# Substitutions in a minibinder against a beetle odorant-binding protein

The surface this binder covers is a largely hydrophobic stretch formed by several helices and edged by loops with charged and polar side chains. It belongs to a general odorant-binding protein 19d-like from Staphylinoidea. The binder has 70 residues and meets it with two helices joined by a short loop. All structures and binding effects here are computed rather than measured, and they may be mistaken.

Target sequence: MHYFTFVYVLVIATLASVQAEDNKVSKEKLREAAMIIVNDCKEKEGASDEDIAALKEHKLPKSEKGLCMIQCLYNTIKIMKDGKFNKAGAIEVSSQALKGDEAKLTKMKEVMNECEKEIGETTGCQVAKLITECIAKHGKEFGITIPHMKSM

Starting binder: DDDEIIEKIMKQIIKLILIFLLFYLFNDDEISDEIFERFSDQISKYLKMFAKVLRRRRRRRRRRRRRRRR

Co-folded model of the target and the binder:
Amino acid sequence: MHYFTFVYVLVIATLASVQAEDNKVSKEKLREAAMIIVNDCKEKEGASDEDIAALKEHKLPKSEKGLCMIQCLYNTIKIMKDGKFNKAGAIEVSSQALKGDEAKLTKMKEVMNECEKEIGETTGCQVAKLITECIAKHGKEFGITIPHMKSM
Amino acid sequence: DDDEIIEKIMKQIIKLILIFLLFYLFNDDEISDEIFERFSDQISKYLKMFAKVLRRRRRRRRRRRRRRRR
């Protein structure tokens, strides 16, 4: 049977207005849709407005609940599973993001292998921070810049 | 059948939105009109497929109701 959260229906409804005009989805509409999902994770994990403000400044939240919010997002796209780094899911996300660039994808798979070694079986919301920092560290070798690194 | 297809499309749209969000939030400068355009194109394609499947499901449900009446 199909289980859809109310949030996913709201996201689709937000984007559906674009189709009536036969236009591409704008940056503003994508941001709105994304913020619906982020706010759902904020509410579920009890994160604060300060944690949201950090994301808008391209920084990781410093609070534990803010990192739990990031874990919620990573769980949704399967970068994390059961409180742990999920290498297979991270590779799948990279495949979607780097479709058509096999050289970068191969290097990103190497990054995910290194991050699995560094993070291991560590569990909890802090893993969301470890994942972000590890990918940023090794991703620099491939010309990928992650602005949240301002505080790393 | 159509319900399963709709669910898969919705999940893919959510996934693409979150991947875009991660790039947008963490790649401030030169946000990548290329990256935006790629995700916008892919999401728009899935939204069009979503609309087509919904119209097909609606037509099939109306035809089933008409046949049951007479």

Each candidate is made from the current lead, the best design so far, and compared with it.

## D to G at position 29

Does D to G at position 29 reduce binding to the target?

Result: No, it is predicted to increase it. In the binder's loop, D29 has no steady target contact, whereas G29 makes a backbone hydrogen bond to target H58. Binder L25 also settles against H58, while L47 loses target Q19. Glycine's flexibility may let the loop fit more closely. This candidate becomes the current lead.

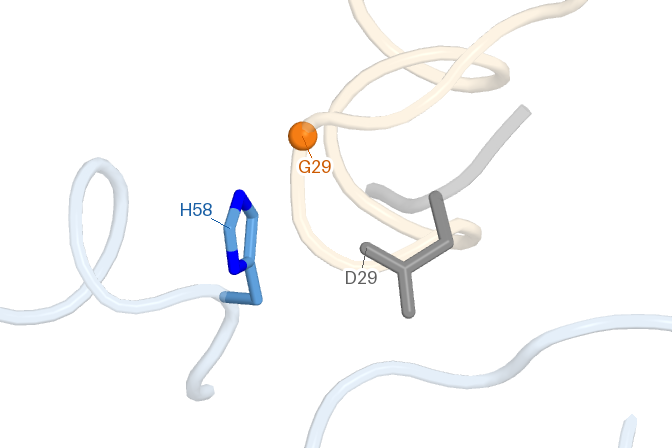
D to G at position 29 near target H58, with the old binder laid onto the new pose; old side chains are gray, new ones orange and target residues blue. These views use one predicted model apiece and draw its polar contacts as dashes; the description keeps to bonds found in a majority of the models.

## I to V at position 14

Would swapping the current lead for the candidate with I to V at position 14 improve binding?

Result: No, the prediction is a lateral change. Both side chains, in the binder's first helix, rest against target Y8, V11 and I37. The shorter valine apparently covers this hydrophobic patch adequately. The lead keeps I14.

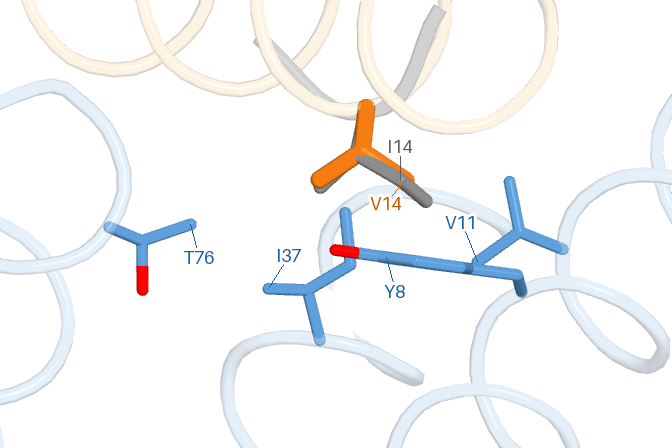
I to V at position 14, with target Y8, V11, I37 and T76.

## R to W at position 38

Would R to W at position 38 tighten or loosen the grip on the target?

Result: Neither, by the prediction. R38, in the second helix, only grazes target A97 and K99, and tryptophan finds no lasting partner. A large ring seems to offer little at this edge. R38 stays.

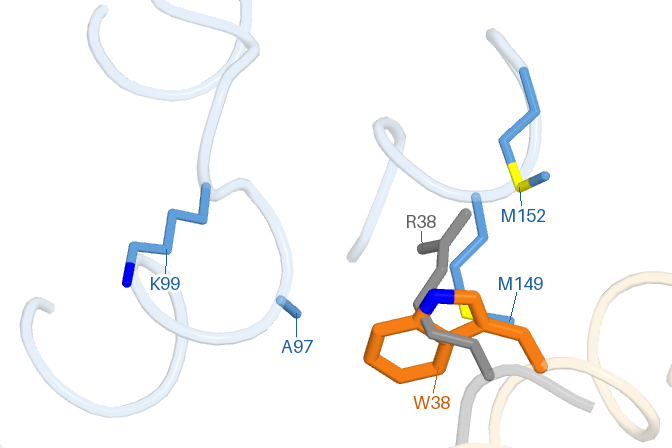
R to W at position 38, with target A97, K99, M149 and M152.

## L to Y at position 21

Is L to Y at position 21 likely to improve, impair or maintain binding?

Result: It is predicted to improve it. From the first helix, leucine reaches only target A34, while tyrosine extends to M35 and V38 as well. Nearby, binder L18 gains target L73 and binder I19 gains I77. The longer, flat side chain probably covers hydrophobic surface that leucine leaves open. Y21 joins the current lead.

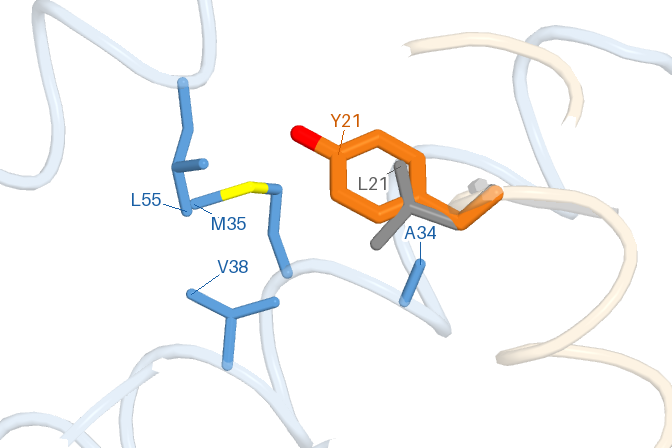
L to Y at position 21, with target A34, M35, V38 and L55.

## F to Y at position 20, L to I at 22, F to Y at 36

Do F to Y at position 20, L to I at 22 and F to Y at 36 together reduce binding?

Result: No, computed binding increases. In the first helix, position 20 stays on target L30, and position 22 on Y74 and I77. In the second, Y36 keeps phenylalanine's contacts with target S26, K27 and L30, adds K24 and V25, and hydrogen-bonds to the V25 backbone. Elsewhere, binder F26 gains target I135 and binder D28 bonds to H58.

The new hydroxyl at 36 is a plausible contributor, but the substitutions arrive together and none can take the credit. All three enter the current lead.

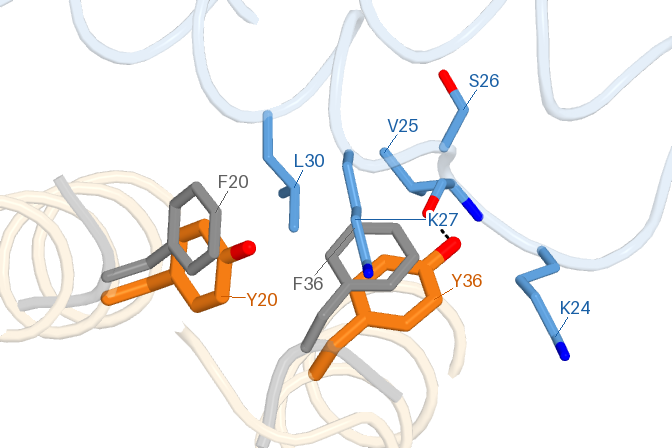
F to Y at positions 36 and 20, with target K24, V25, S26, K27 and L30.

## L to S at position 25, D to E at 28, I to F at 43

Would adopting L to S at position 25, D to E at 28 and I to F at 43 improve on the current lead?

Result: No, a large setback is predicted. L25, late in the first helix, lies against target L55 and H58, but serine offers only a backbone hydrogen bond to H58. In the loop, E28 gives up aspartate's bond to H58 and touches target H148. F43, in the second helix, meets target L30, which isoleucine only brushes. Lost hydrophobic cover at 25 may be the cost, though it is not isolated. The lead is unchanged.

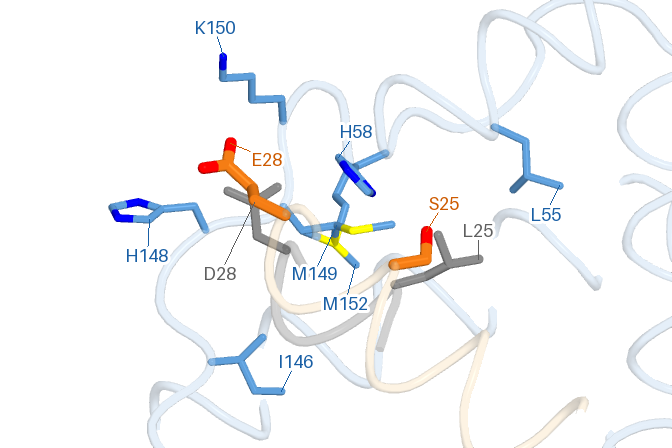
D to E at position 28 and L to S at 25, with target residues including L55, H58 and H148.

## S to A at position 44

Would S to A at position 44 tighten or loosen the grip?

Result: Likely neither, in the model. S44, in the second helix, hydrogen-bonds to the backbone of target N23, which alanine merely skims. The bond may be worth little because water can replace it. The lead retains S44.

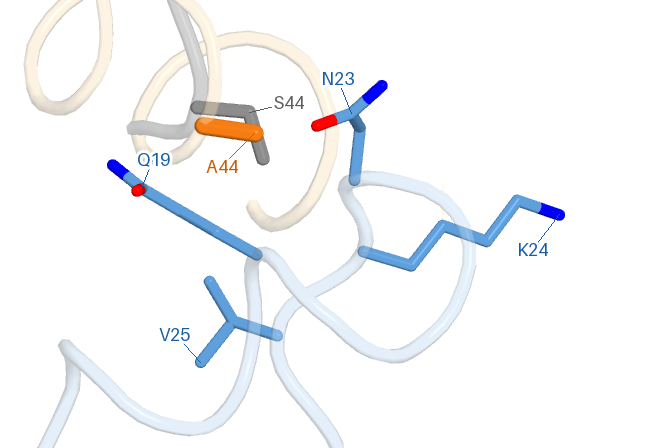
S to A at position 44, with target Q19, N23, K24 and V25.

## E to D at position 7

Should E to D at position 7 improve, impair or maintain binding?

Result: It is expected to maintain it. Either acid, early in the first helix, makes only glancing contact with target Y8, so shortening the side chain has little to disturb. E7 remains.

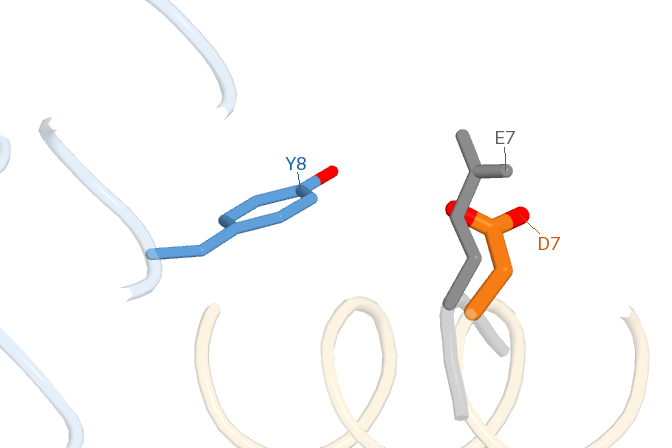
E to D at position 7, with target Y8.

## Y to L at position 20, Y to D at 36, F to W at 39

Do Y to L at position 20, Y to D at 36 and F to W at 39 reduce binding?

Result: Yes, predicted binding falls sharply. L20 hardly reaches target L30. D36 forms a salt bridge with target K27 but gives up tyrosine's hold on K24, V25, S26 and L30, including the backbone bond. W39, in the second helix, sits on target A97 as phenylalanine does. A charge pair seems a poor trade for two rings around L30, although the blame cannot be divided. The lead stands.

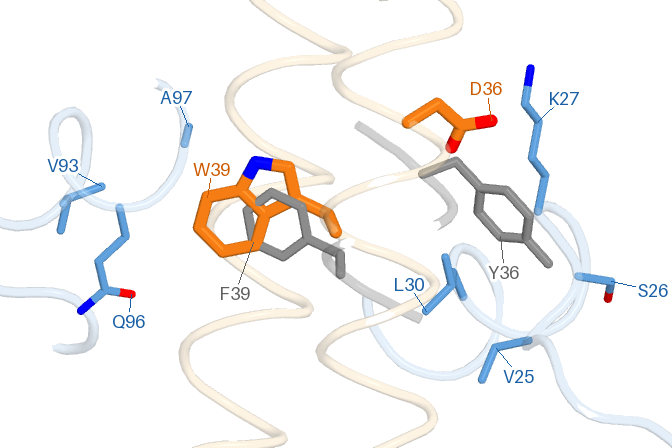
Y to D at position 36 and F to W at 39, with target residues including K27, L30 and A97.

## L to V at position 25

Would the candidate with L to V at position 25 be a step up from the current lead?

Result: No, it is a sideways move in the prediction. Valine keeps leucine's contacts with target L55 and H58 and adds a backbone hydrogen bond to H58, while binder D28 loses its bond to that histidine. A smaller hydrophobic side chain apparently suffices, and the D28 bond looks replaceable. L25 is kept.

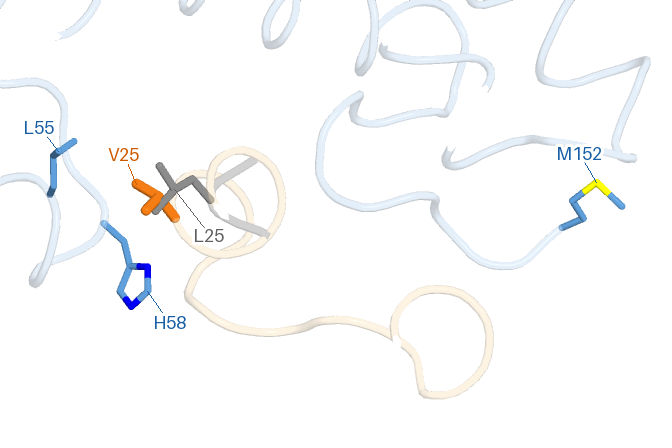
L to V at position 25, with target L55, H58 and M152.

## I to L at position 17, Y to H at 24, Y to F at 36

Would I to L at position 17, Y to H at 24 and Y to F at 36 tighten or loosen the grip?

Result: They are predicted to loosen it. In the first helix, L17 keeps target A33 and A34 but trades I37 for L30, and H24 scarcely reaches R31 and H58, where tyrosine rests. F36 loses target K24 and V25, along with the backbone bond. The smaller ring and the missing hydroxyl could each contribute. None of these is carried forward.

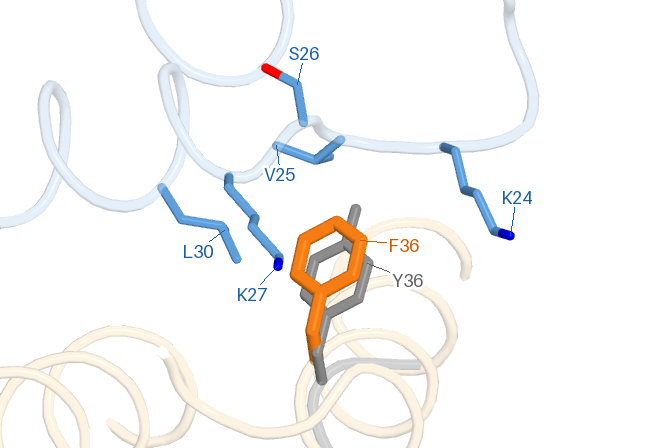
Y to F at position 36, with target K24, V25, S26, K27 and L30.

## Y to F at position 21

Is Y to F at position 21 likely to improve, impair or maintain binding?

Result: It is predicted to impair it. Phenylalanine keeps target A34 and V38 and also touches M35, which tyrosine no longer holds in this lead. These local contacts do not explain the decline. Farther off, binder L25 and D28 lose target H58 and binder F26 loses I135, so the hydroxyl may affect how the helix sits. Y21 stays.

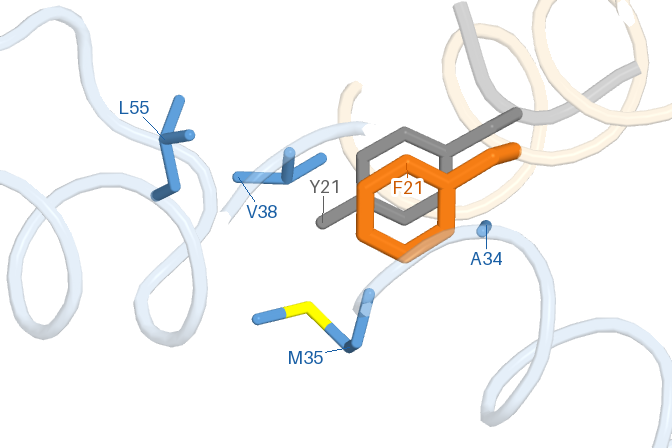
Y to F at position 21, with target A34, M35, V38 and L55.

## Y to F at position 24, Y to F at 36, S to I at 40

Do Y to F at positions 24 and 36 and S to I at 40 reduce binding?

Result: Yes, a reduction is predicted. F24 preserves the contacts with target R31 and H58. However, F36 and I40, both in the second helix, cannot hydrogen-bond to the target V25 backbone as tyrosine and serine do, and I40 simply leans on V25. That loop probably favors polar partners, though no substitution is tested alone. The lead holds.

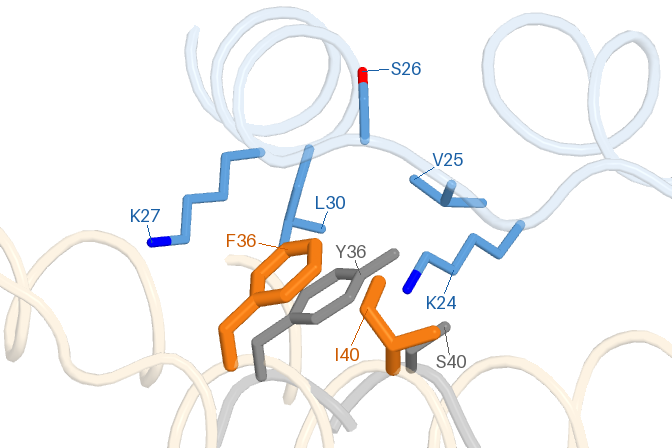
Y to F at position 36 and S to I at 40, with target K24, V25, S26, K27 and L30.

## I to V at position 14, in the current lead

Would I to V at position 14 improve the lead now that it carries Y20, Y21, I22 and Y36?

Result: No, computed binding is again about level. Valine meets target Y8, V11 and I37 just as isoleucine does, suggesting that either branched side chain fits. I14 remains.

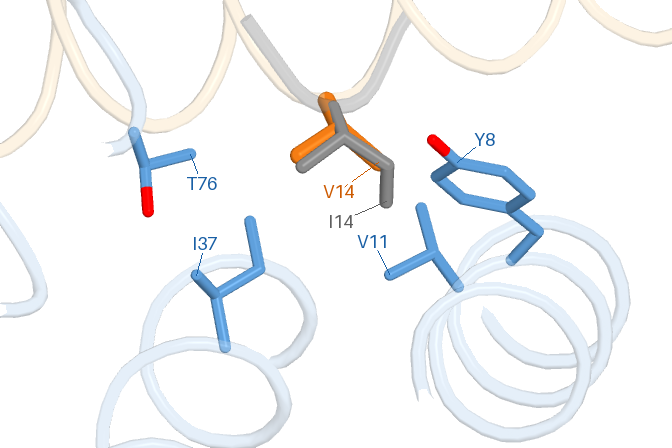
I to V at position 14, with target Y8, V11, I37 and T76.

## Y to L at position 21

Would Y to L at position 21 tighten or loosen the grip?

Result: It loosens the predicted grip greatly. Leucine keeps target A34 but falls short of V38. Binder L18 loses target L73 and binder I19 loses I77, undoing gains that came with tyrosine, while binder F26 shifts from I135 toward P147 and H148. Tyrosine therefore seems to help seat the surrounding helix, and the lead keeps it.

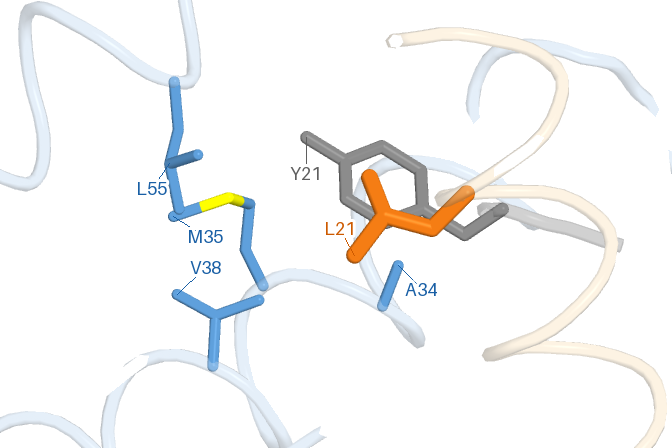
Y to L at position 21, with target A34, M35, V38 and L55.

## Q to V at position 42

Should Q to V at position 42 improve, impair or maintain binding?

Result: It likely maintains it, according to the model. Q42, in the second helix, just brushes target Q96, and valine has no steady contact. The position appears peripheral, and Q42 stays.

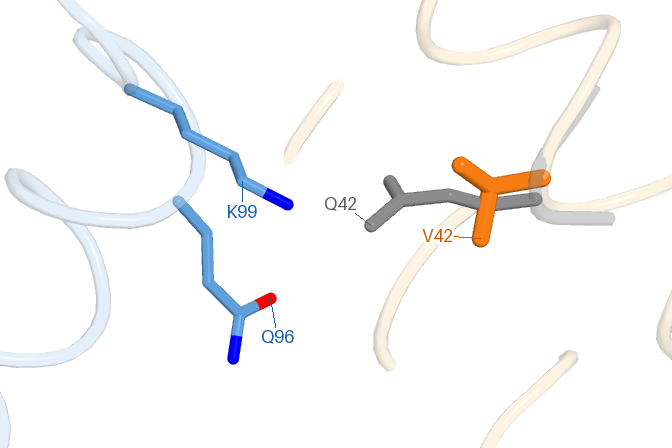
Q to V at position 42, with target Q96 and K99.

## F to D at position 26

Does F to D at position 26 reduce binding?

Result: Yes, predicted binding drops. F26, at the end of the first helix, nestles against target T132 and I135, whereas aspartate only grazes T145. Binder I22 also loses target Y74 and I77. A short, charged side chain is probably ill suited to this largely nonpolar site. The lead keeps F26.

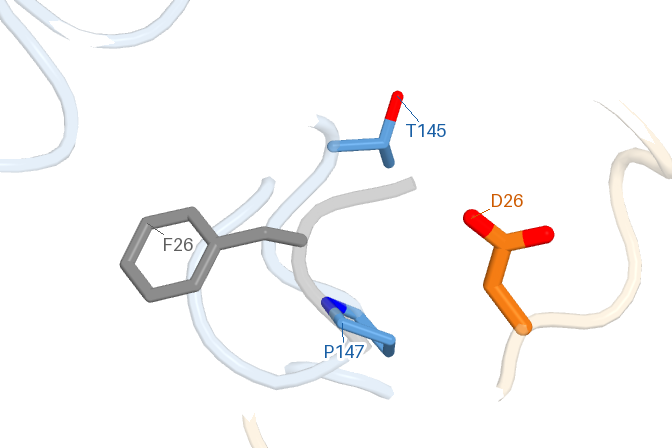
F to D at position 26, with target T145 and P147 and the old binder laid onto the new pose.

## K to V at position 15

Would exchanging the current lead for the candidate with K to V at position 15 improve binding?

Result: No, little change is predicted. K15, in the first helix, lightly touches target I77, and valine is similarly distant from T76 and I77. Hydrophobic character seems to add little without close contact. K15 stays.

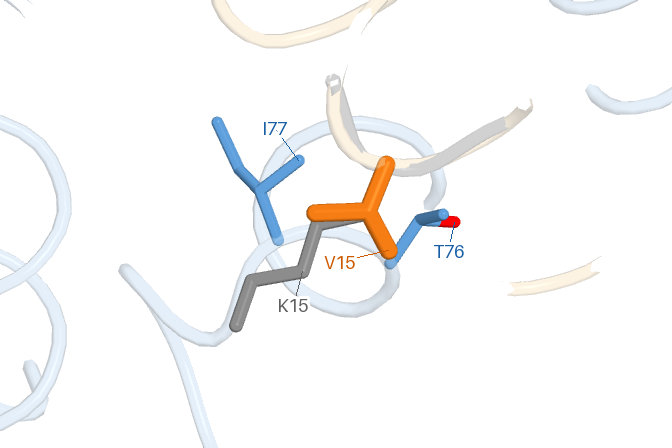
K to V at position 15, with target T76 and I77.

## The design as a whole

The overall best design carries D to G at position 29, L to Y at 21, F to Y at 20 and 36, and L to I at 22. It is predicted to bind far better than the start, with a confidently modelled interface.

Its sequence: DDDEIIEKIMKQIIKLILIYYIFYLFNDGEISDEIYERFSDQISKYLKMFAKVLRRRRRRRRRRRRRRRR

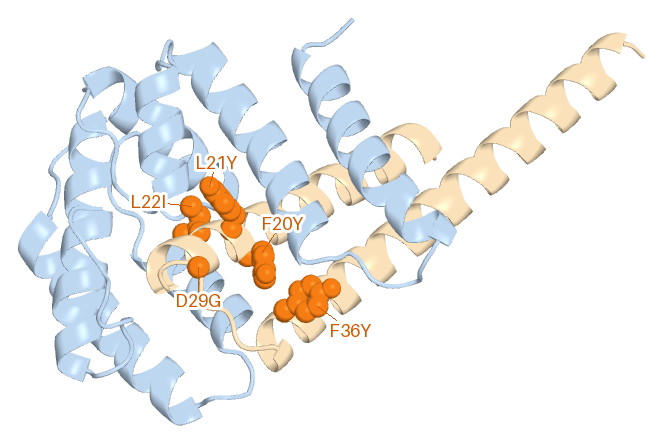
The final complex, with the target pale blue, the binder pale orange and side chains that differ from the start as orange spheres.

## What this target wants

The predictions favor a hydrophobic face on the binder's first helix, where positions 14, 17, 18, 19 and 22 cover target residues including Y8, I37, Y74 and I77. The clearest preference is at binder position 21, where tyrosine over target A34 and V38 outperforms both phenylalanine and leucine. Position 26 favors phenylalanine over aspartate. Valine is tolerated at 14 and 25, and glycine is preferred to aspartate at loop position 29.

On evidence from combined substitutions only, the predictions also favor rings at binder positions 20 and 24, near target L30 and R31, and hydroxyls at 36 and 40 that reach the target V25 backbone. The substitutions tried at 7, 15, 38, 42 and 44 make little computed difference. The changes to avoid appear to be replacing Y21, putting small polar side chains on the hydrophobic contacts, and removing the hydrogen bonds to V25.